# Single swaps in a nanobody directed at a YgiT-type zinc finger protein

The starting design was a nanobody (VHH) of 119 residues, modelled against a bacterial YgiT-type zinc finger domain-containing protein. Every structure and binding outcome described here was computed, not measured.

Target sequence: MKQCTFCKGTAQEGLSTFTADLGDCIVIIRNVPSHICEQCGETYYTTEVMQQVYRIVQSVRETMSEITVVNYRPAA

Starting nanobody: QVQLQESGGGLVQAGGSLRLSCAASGFAVSDNYMGWYRQAPGKEREFVAAISKDGITDYADSVKGRFTISRDNAKNTVYLQMNSLKPEDTAVYYCAAFEVRGSTAREYWGQGTQVTVSS

Residues are numbered sequentially along each chain, not by an antibody scheme.

The nanobody sat across a strand and a helix of the target. Its CDR3 ran alongside the strand, with the backbone of S103 hydrogen-bonded to target T19 and that of A105 to target T19 and D21. Binder F98 and V100 rested on a hydrophobic patch around target F18 and M50, while binder E107 formed a salt bridge with target R61. Along the helix, Y33 of CDR1 met target M50, I56 of CDR2 met target T47, and framework Y37 met target Y54. Framework residues E44 and R45 lay near target residues of like charge, E62 and R61 respectively.

Each trial made one swap in the running best and was compared with it.

## 1. G102A

The G102A swap in CDR3 brought computed binding down. Glycine had only grazed target T43 and Y45, and the alanine variant could not be placed on the target with confidence. Such light contacts do not explain the loss, although the loop may need a backbone conformation that glycine adopts more easily.

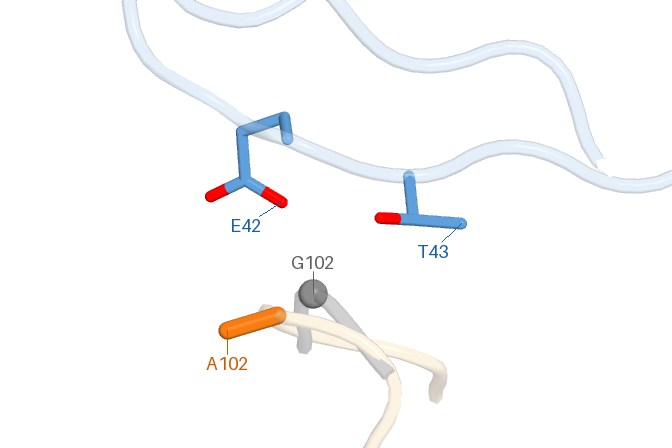
G102A near target E42 and T43, with the old side chain in gray, the new one in orange and target residues in blue. These views use one predicted model apiece and draw its polar contacts as dashes; the description keeps to bonds found in a majority of the models.

## 2. S52K

With S52K in CDR2, computed binding went down. The serine had made marginal contact with target T47, and the lysine variant had no reliable pose. A long, charged side chain may be hard to accommodate where CDR2 approaches the helix.

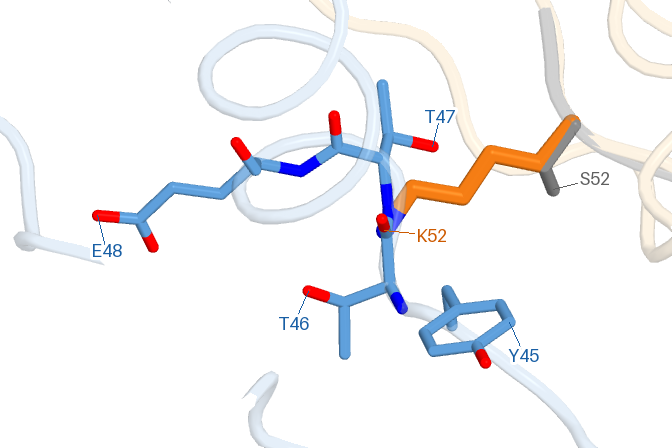
S52K laid onto the earlier design's pose, with target Y45, T46, T47 and E48.

## 3. S103G

Computed binding fell with the CDR3 swap S103G. Serine had hydrogen-bonded to target Y45 as well as pairing with the backbone of target T19, whereas the glycine variant's position was uncertain. Removing the side chain probably cost the Y45 contact and made this stretch of the loop more flexible.

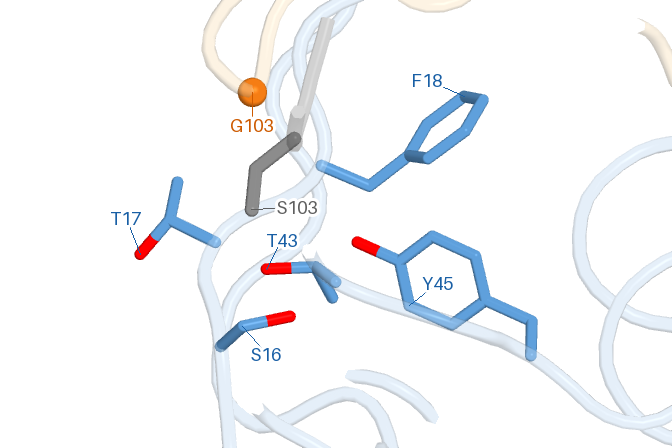
S103G beside target S16, T17, F18, T43 and Y45.

## 4. F98K

F98K, also in CDR3, sent computed binding sharply down. The phenylalanine ring had lain against target F18, A20, M50 and V53, bridging strand and helix, and no dependable complex emerged with lysine. Burying a charge in this nonpolar patch would be costly, since nothing there replaces the water it must shed.

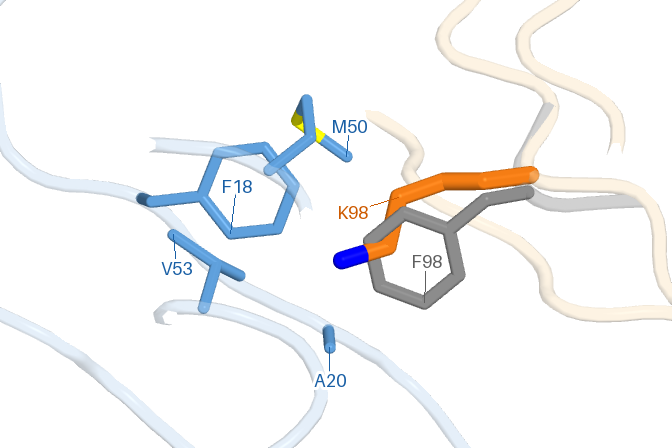
F98K superimposed on the earlier design's pose, with target F18, A20, M50 and V53.

## 5. D58S

The CDR2 swap D58S lowered computed binding. Aspartate had just brushed target Q51, and the serine variant lacked a convincing pose. That faint contact offers little explanation for the decline. The starting design remained the running best.

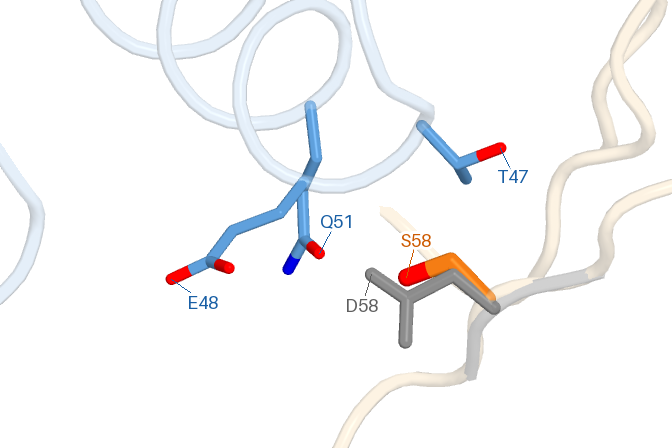
D58S laid onto the earlier design's pose, near target T47, E48 and Q51.

## 6. D58E

The CDR2 swap D58E raised computed binding and was carried forward. Where aspartate had hardly reached target Q51, glutamate lay against target R55 and formed a salt bridge with it. Elsewhere, binder R45 no longer sat close to the like charge of target R61. Because the two acids carry the same charge, the benefit plausibly came from the reach of glutamate's extra methylene group.

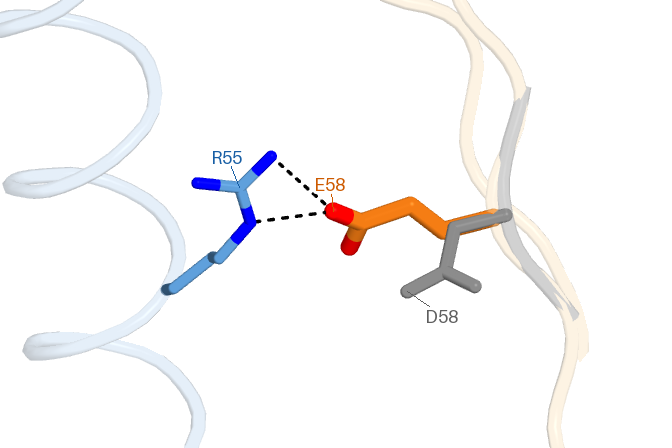
D58E and target R55, with the old binder laid onto the new pose.

## 7. S103F

Computed binding dropped steeply with S103F. In the running best, serine paired with the backbone of target T19 and rested against target Y45, but the phenylalanine variant could not be positioned reliably. A bulky ring probably did not fit while the loop stayed close enough to pair with the strand.

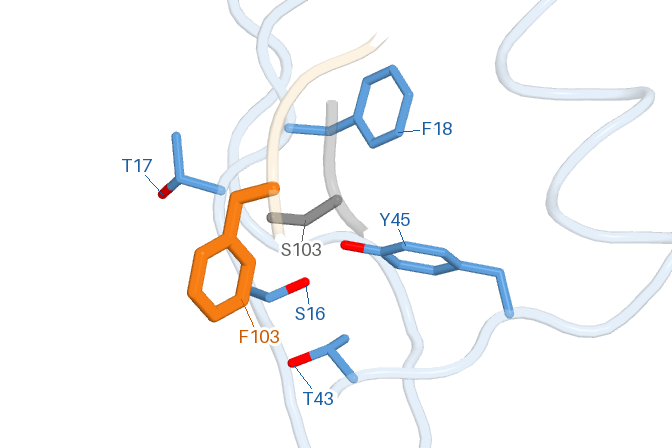
S103F among target S16, T17, F18, T43 and Y45.

## 8. E58Q

E58Q left computed binding essentially unchanged, and the running best kept E58. The packing and salt bridge with target R55 gave way to glancing contacts with target Y54 and R55. Glutamine is about as long as glutamate but neutral, so the result suggests that length mattered more than charge here. This agrees with the poorer showing of the shorter aspartate and serine.

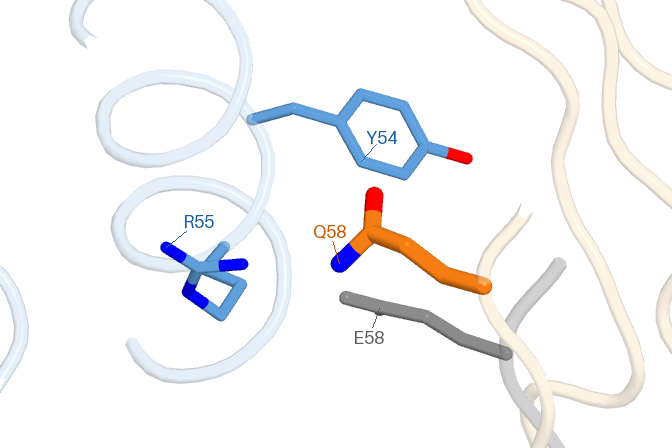
E58Q next to target Y54 and R55.

## 9. E107V

With E107V in CDR3, computed binding declined. Valine kept the backbone hydrogen bond to target D21 and the contact with target L22, but lost the salt bridge to target R61. Binder R45 again lay near R61, and binder Y33 and A50 lost their packing against target M50 and Y54, respectively. The glutamate may therefore have both offset the local positive charge and helped seat the nanobody on the helix.

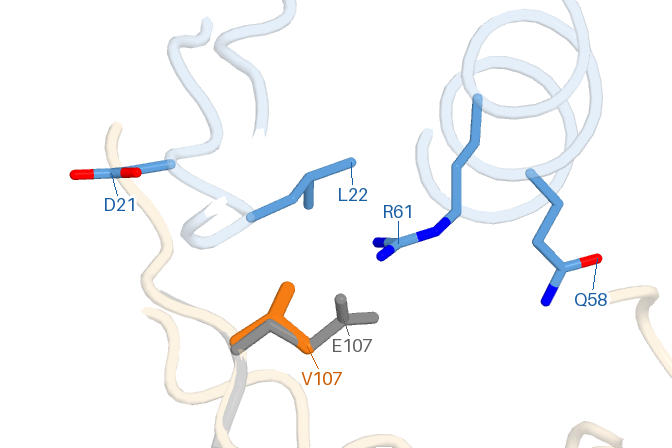
E107V with target D21, L22, Q58 and R61.

## 10. R106Q

Computed binding held about level after the CDR3 swap R106Q, which was not kept. Arginine and glutamine alike only skimmed target D21. Despite the opposite charges, the arginine apparently drew little benefit from this neighbouring aspartate.

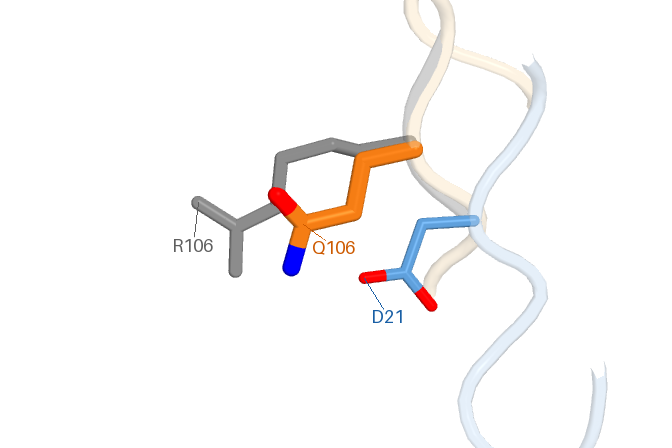
R106Q beside target D21.

## 11. S103G

S103G, now made in the design carrying E58, took computed binding far down. Serine had supplied backbone pairing with target T19 and packing against target Y45, and with glycine the pose was again uncertain. The change in CDR2 had evidently not relieved the loop's dependence on this small side chain.

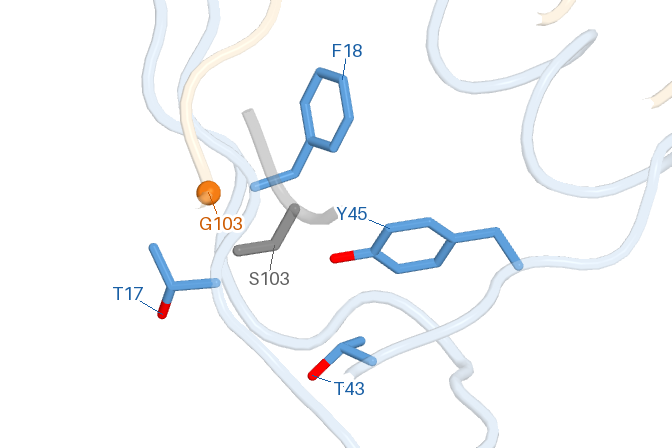
S103G near target T17, F18, T43 and Y45.

## 12. A105W

The CDR3 swap A105W produced a large fall in computed binding. Alanine had tucked against target F18 and A20 while its backbone bonded to target T19 and D21. No trustworthy pose was found with tryptophan. Paired backbones hold a side chain in a fixed direction, and an indole ring aimed into a space suited to a methyl group would probably force them apart.

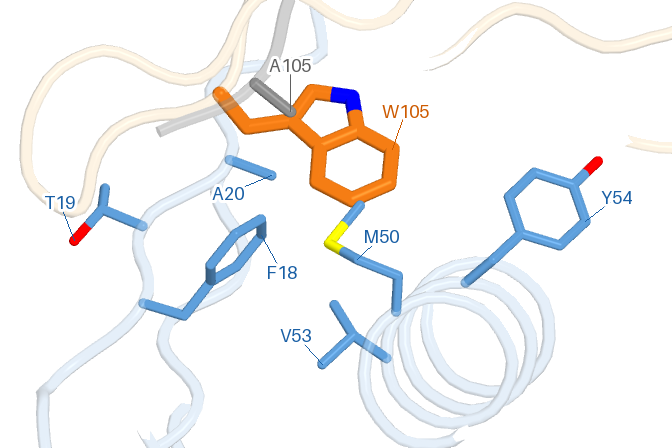
A105W among target F18, T19, A20, M50, V53 and Y54.

## 13. E99I

With E99I in CDR3, computed binding went up, and the swap joined D58E in the running best. Neither glutamate nor isoleucine touched the target consistently, so contacts do not explain the gain. One possibility is that isoleucine, which favors an extended backbone, steadied the segment presenting binder F98 and V100.

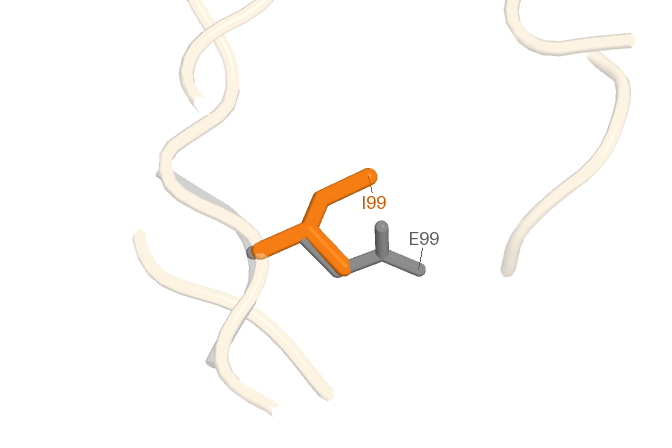
E99I, with no target residue close enough to be drawn.

## 14. E107I

Computed binding went down markedly with E107I. Like valine, isoleucine preserved the backbone bond to target D21 and the packing against target L22 while giving up the salt bridge to target R61. Binder D54 also lost its packing against target T47. The result again suggested that hydrophobic contact could not replace the charge pair, although the contacts do not show why this fall was larger.

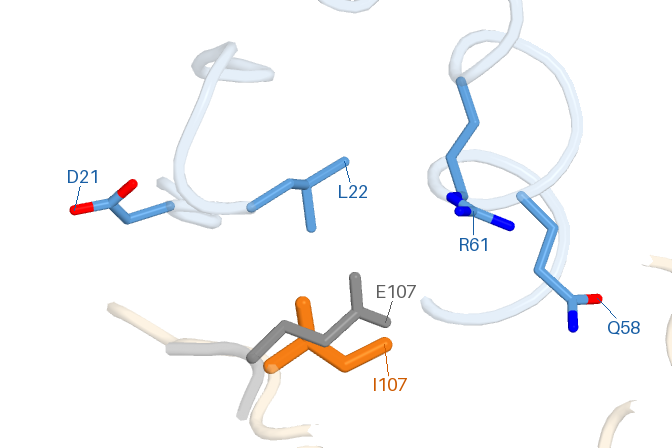
E107I with target D21, L22, Q58 and R61.

## 15. A105Q

A105Q cut computed binding heavily. Alanine's fit against target F18 and A20, along with its backbone bonds to target T19 and D21, gave way to an ill-defined complex. Glutamine is polar and tryptophan largely nonpolar, yet both fared badly, which points to size as the likely constraint.

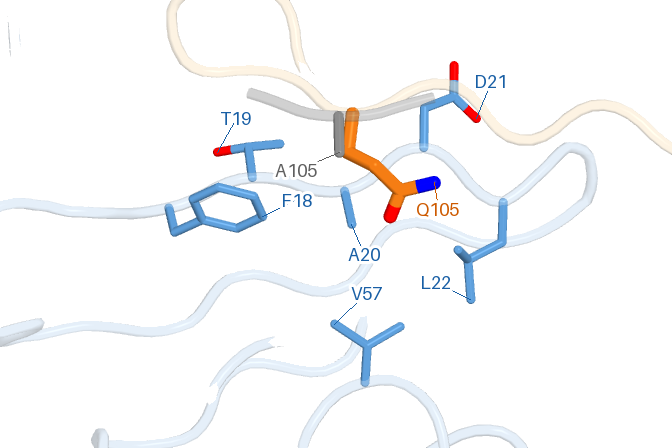
A105Q laid onto the earlier design's pose, with target F18, T19, A20, D21, L22 and V57.

## 16. F98R

A steep drop in computed binding followed F98R. In the running best, the ring contacted target F18, A20, Y54 and V57, whereas the arginine variant could not be confidently placed. As with lysine, a long aliphatic stem apparently could not make up for bringing a positive charge into the hydrophobic patch.

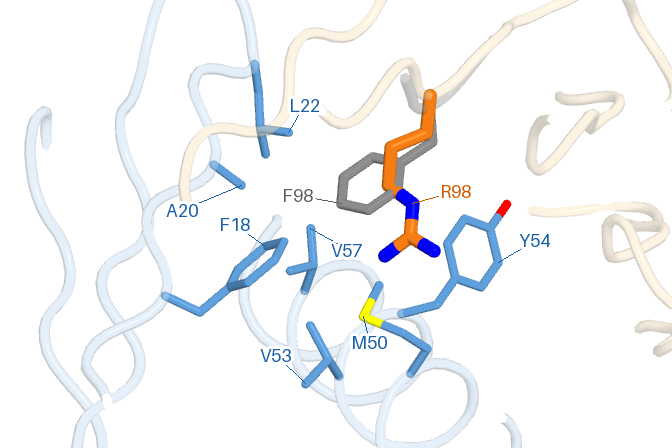
F98R superimposed on the earlier design's pose, with target residues including F18, A20, Y54 and V57.

## 17. Y33F

Computed binding rose with Y33F in CDR1, and this swap was carried forward with D58E and E99I. Phenylalanine lay against target M50, Q51 and Y54 just as tyrosine had, and binder S52 gained a hydrogen bond to target Q51. The ring thus seemed sufficient for packing. Removing the hydroxyl may have spared a polar group from burial or let Q51 settle toward the serine.

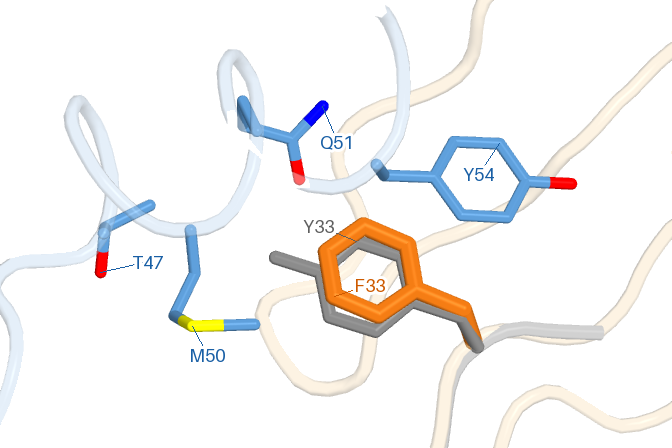
Y33F with target T47, M50, Q51 and Y54.

## 18. S103G

Made in the design carrying F33, E58 and I99, S103G lowered computed binding. This time the variant had a defined pose, in which glycine retained the backbone bond to target T19 but lost serine's packing against target Y45. This supports the inference that the side chain made its own contribution, beyond the backbone pairing.

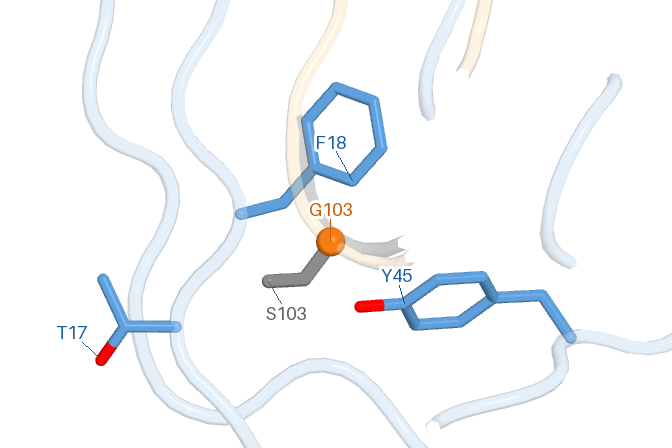
S103G beside target T17, F18 and Y45.

## 19. E107W

E107W moved computed binding down and was not kept. Tryptophan retained the contacts with target D21 and L22 and added packing against target Y54, V57 and R61. Binder S103 also gained a hydrogen bond to target Y45, and binder W109 came to rest on R61. The salt bridge to R61 was lost, however, as with valine and isoleucine, and the broader contact apparently did not compensate.

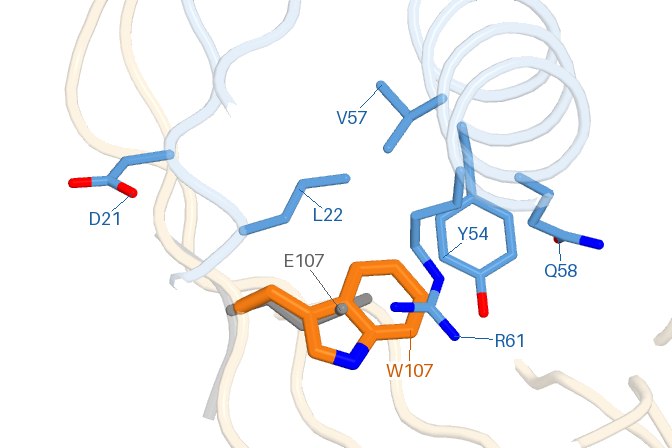
E107W among target D21, L22, Y54, V57, Q58 and R61.

## The best design and what the target favors

The best design overall came from trial 17 and carried Y33F, D58E and E99I. Its computed binding was far above that of the start, and its interface was predicted with moderate confidence.

Final nanobody: QVQLQESGGGLVQAGGSLRLSCAASGFAVSDNFMGWYRQAPGKEREFVAAISKDGITEYADSVKGRFTISRDNAKNTVYLQMNSLKPEDTAVYYCAAFIVRGSTAREYWGQGTQVTVSS

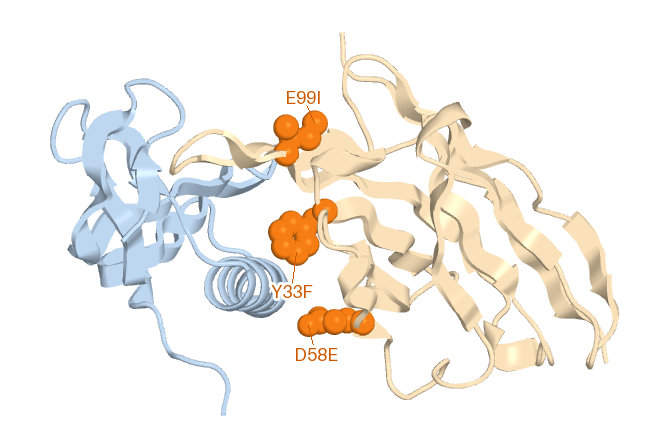
The whole final complex, with the target in pale blue, the binder in pale orange and the side chains changed by Y33F, D58E and E99I as orange spheres.

The predictions favor a binder whose CDR3 pairs with the target strand at T19 and D21, through the backbone of binder positions 103, 105 and 107. Position 105 suits alanine, tucked against target F18 and A20. Position 103 suits serine, which reaches target Y45 with little bulk, and position 107 suits glutamate, paired with target R61. Binder F98 supplies an aromatic ring to the hydrophobic patch between strand and helix, accompanied by V100, which was not varied. Within the loop, glycine is preferred to alanine at 102 and isoleucine to glutamate at 99, although neither has much contact with the target.

Along the helix, the predictions favor phenylalanine at binder position 33, against target M50, Q51 and Y54, and serine at 52, beside target Q51. Position 58 suits a longer polar side chain near target R55, with glutamate and glutamine about equal. The changes they disfavor are positive charge at 98, bulk at 103 or 105, glycine at 103, lysine at 52, and a hydrophobic replacement for E107, even one that touches more of the target.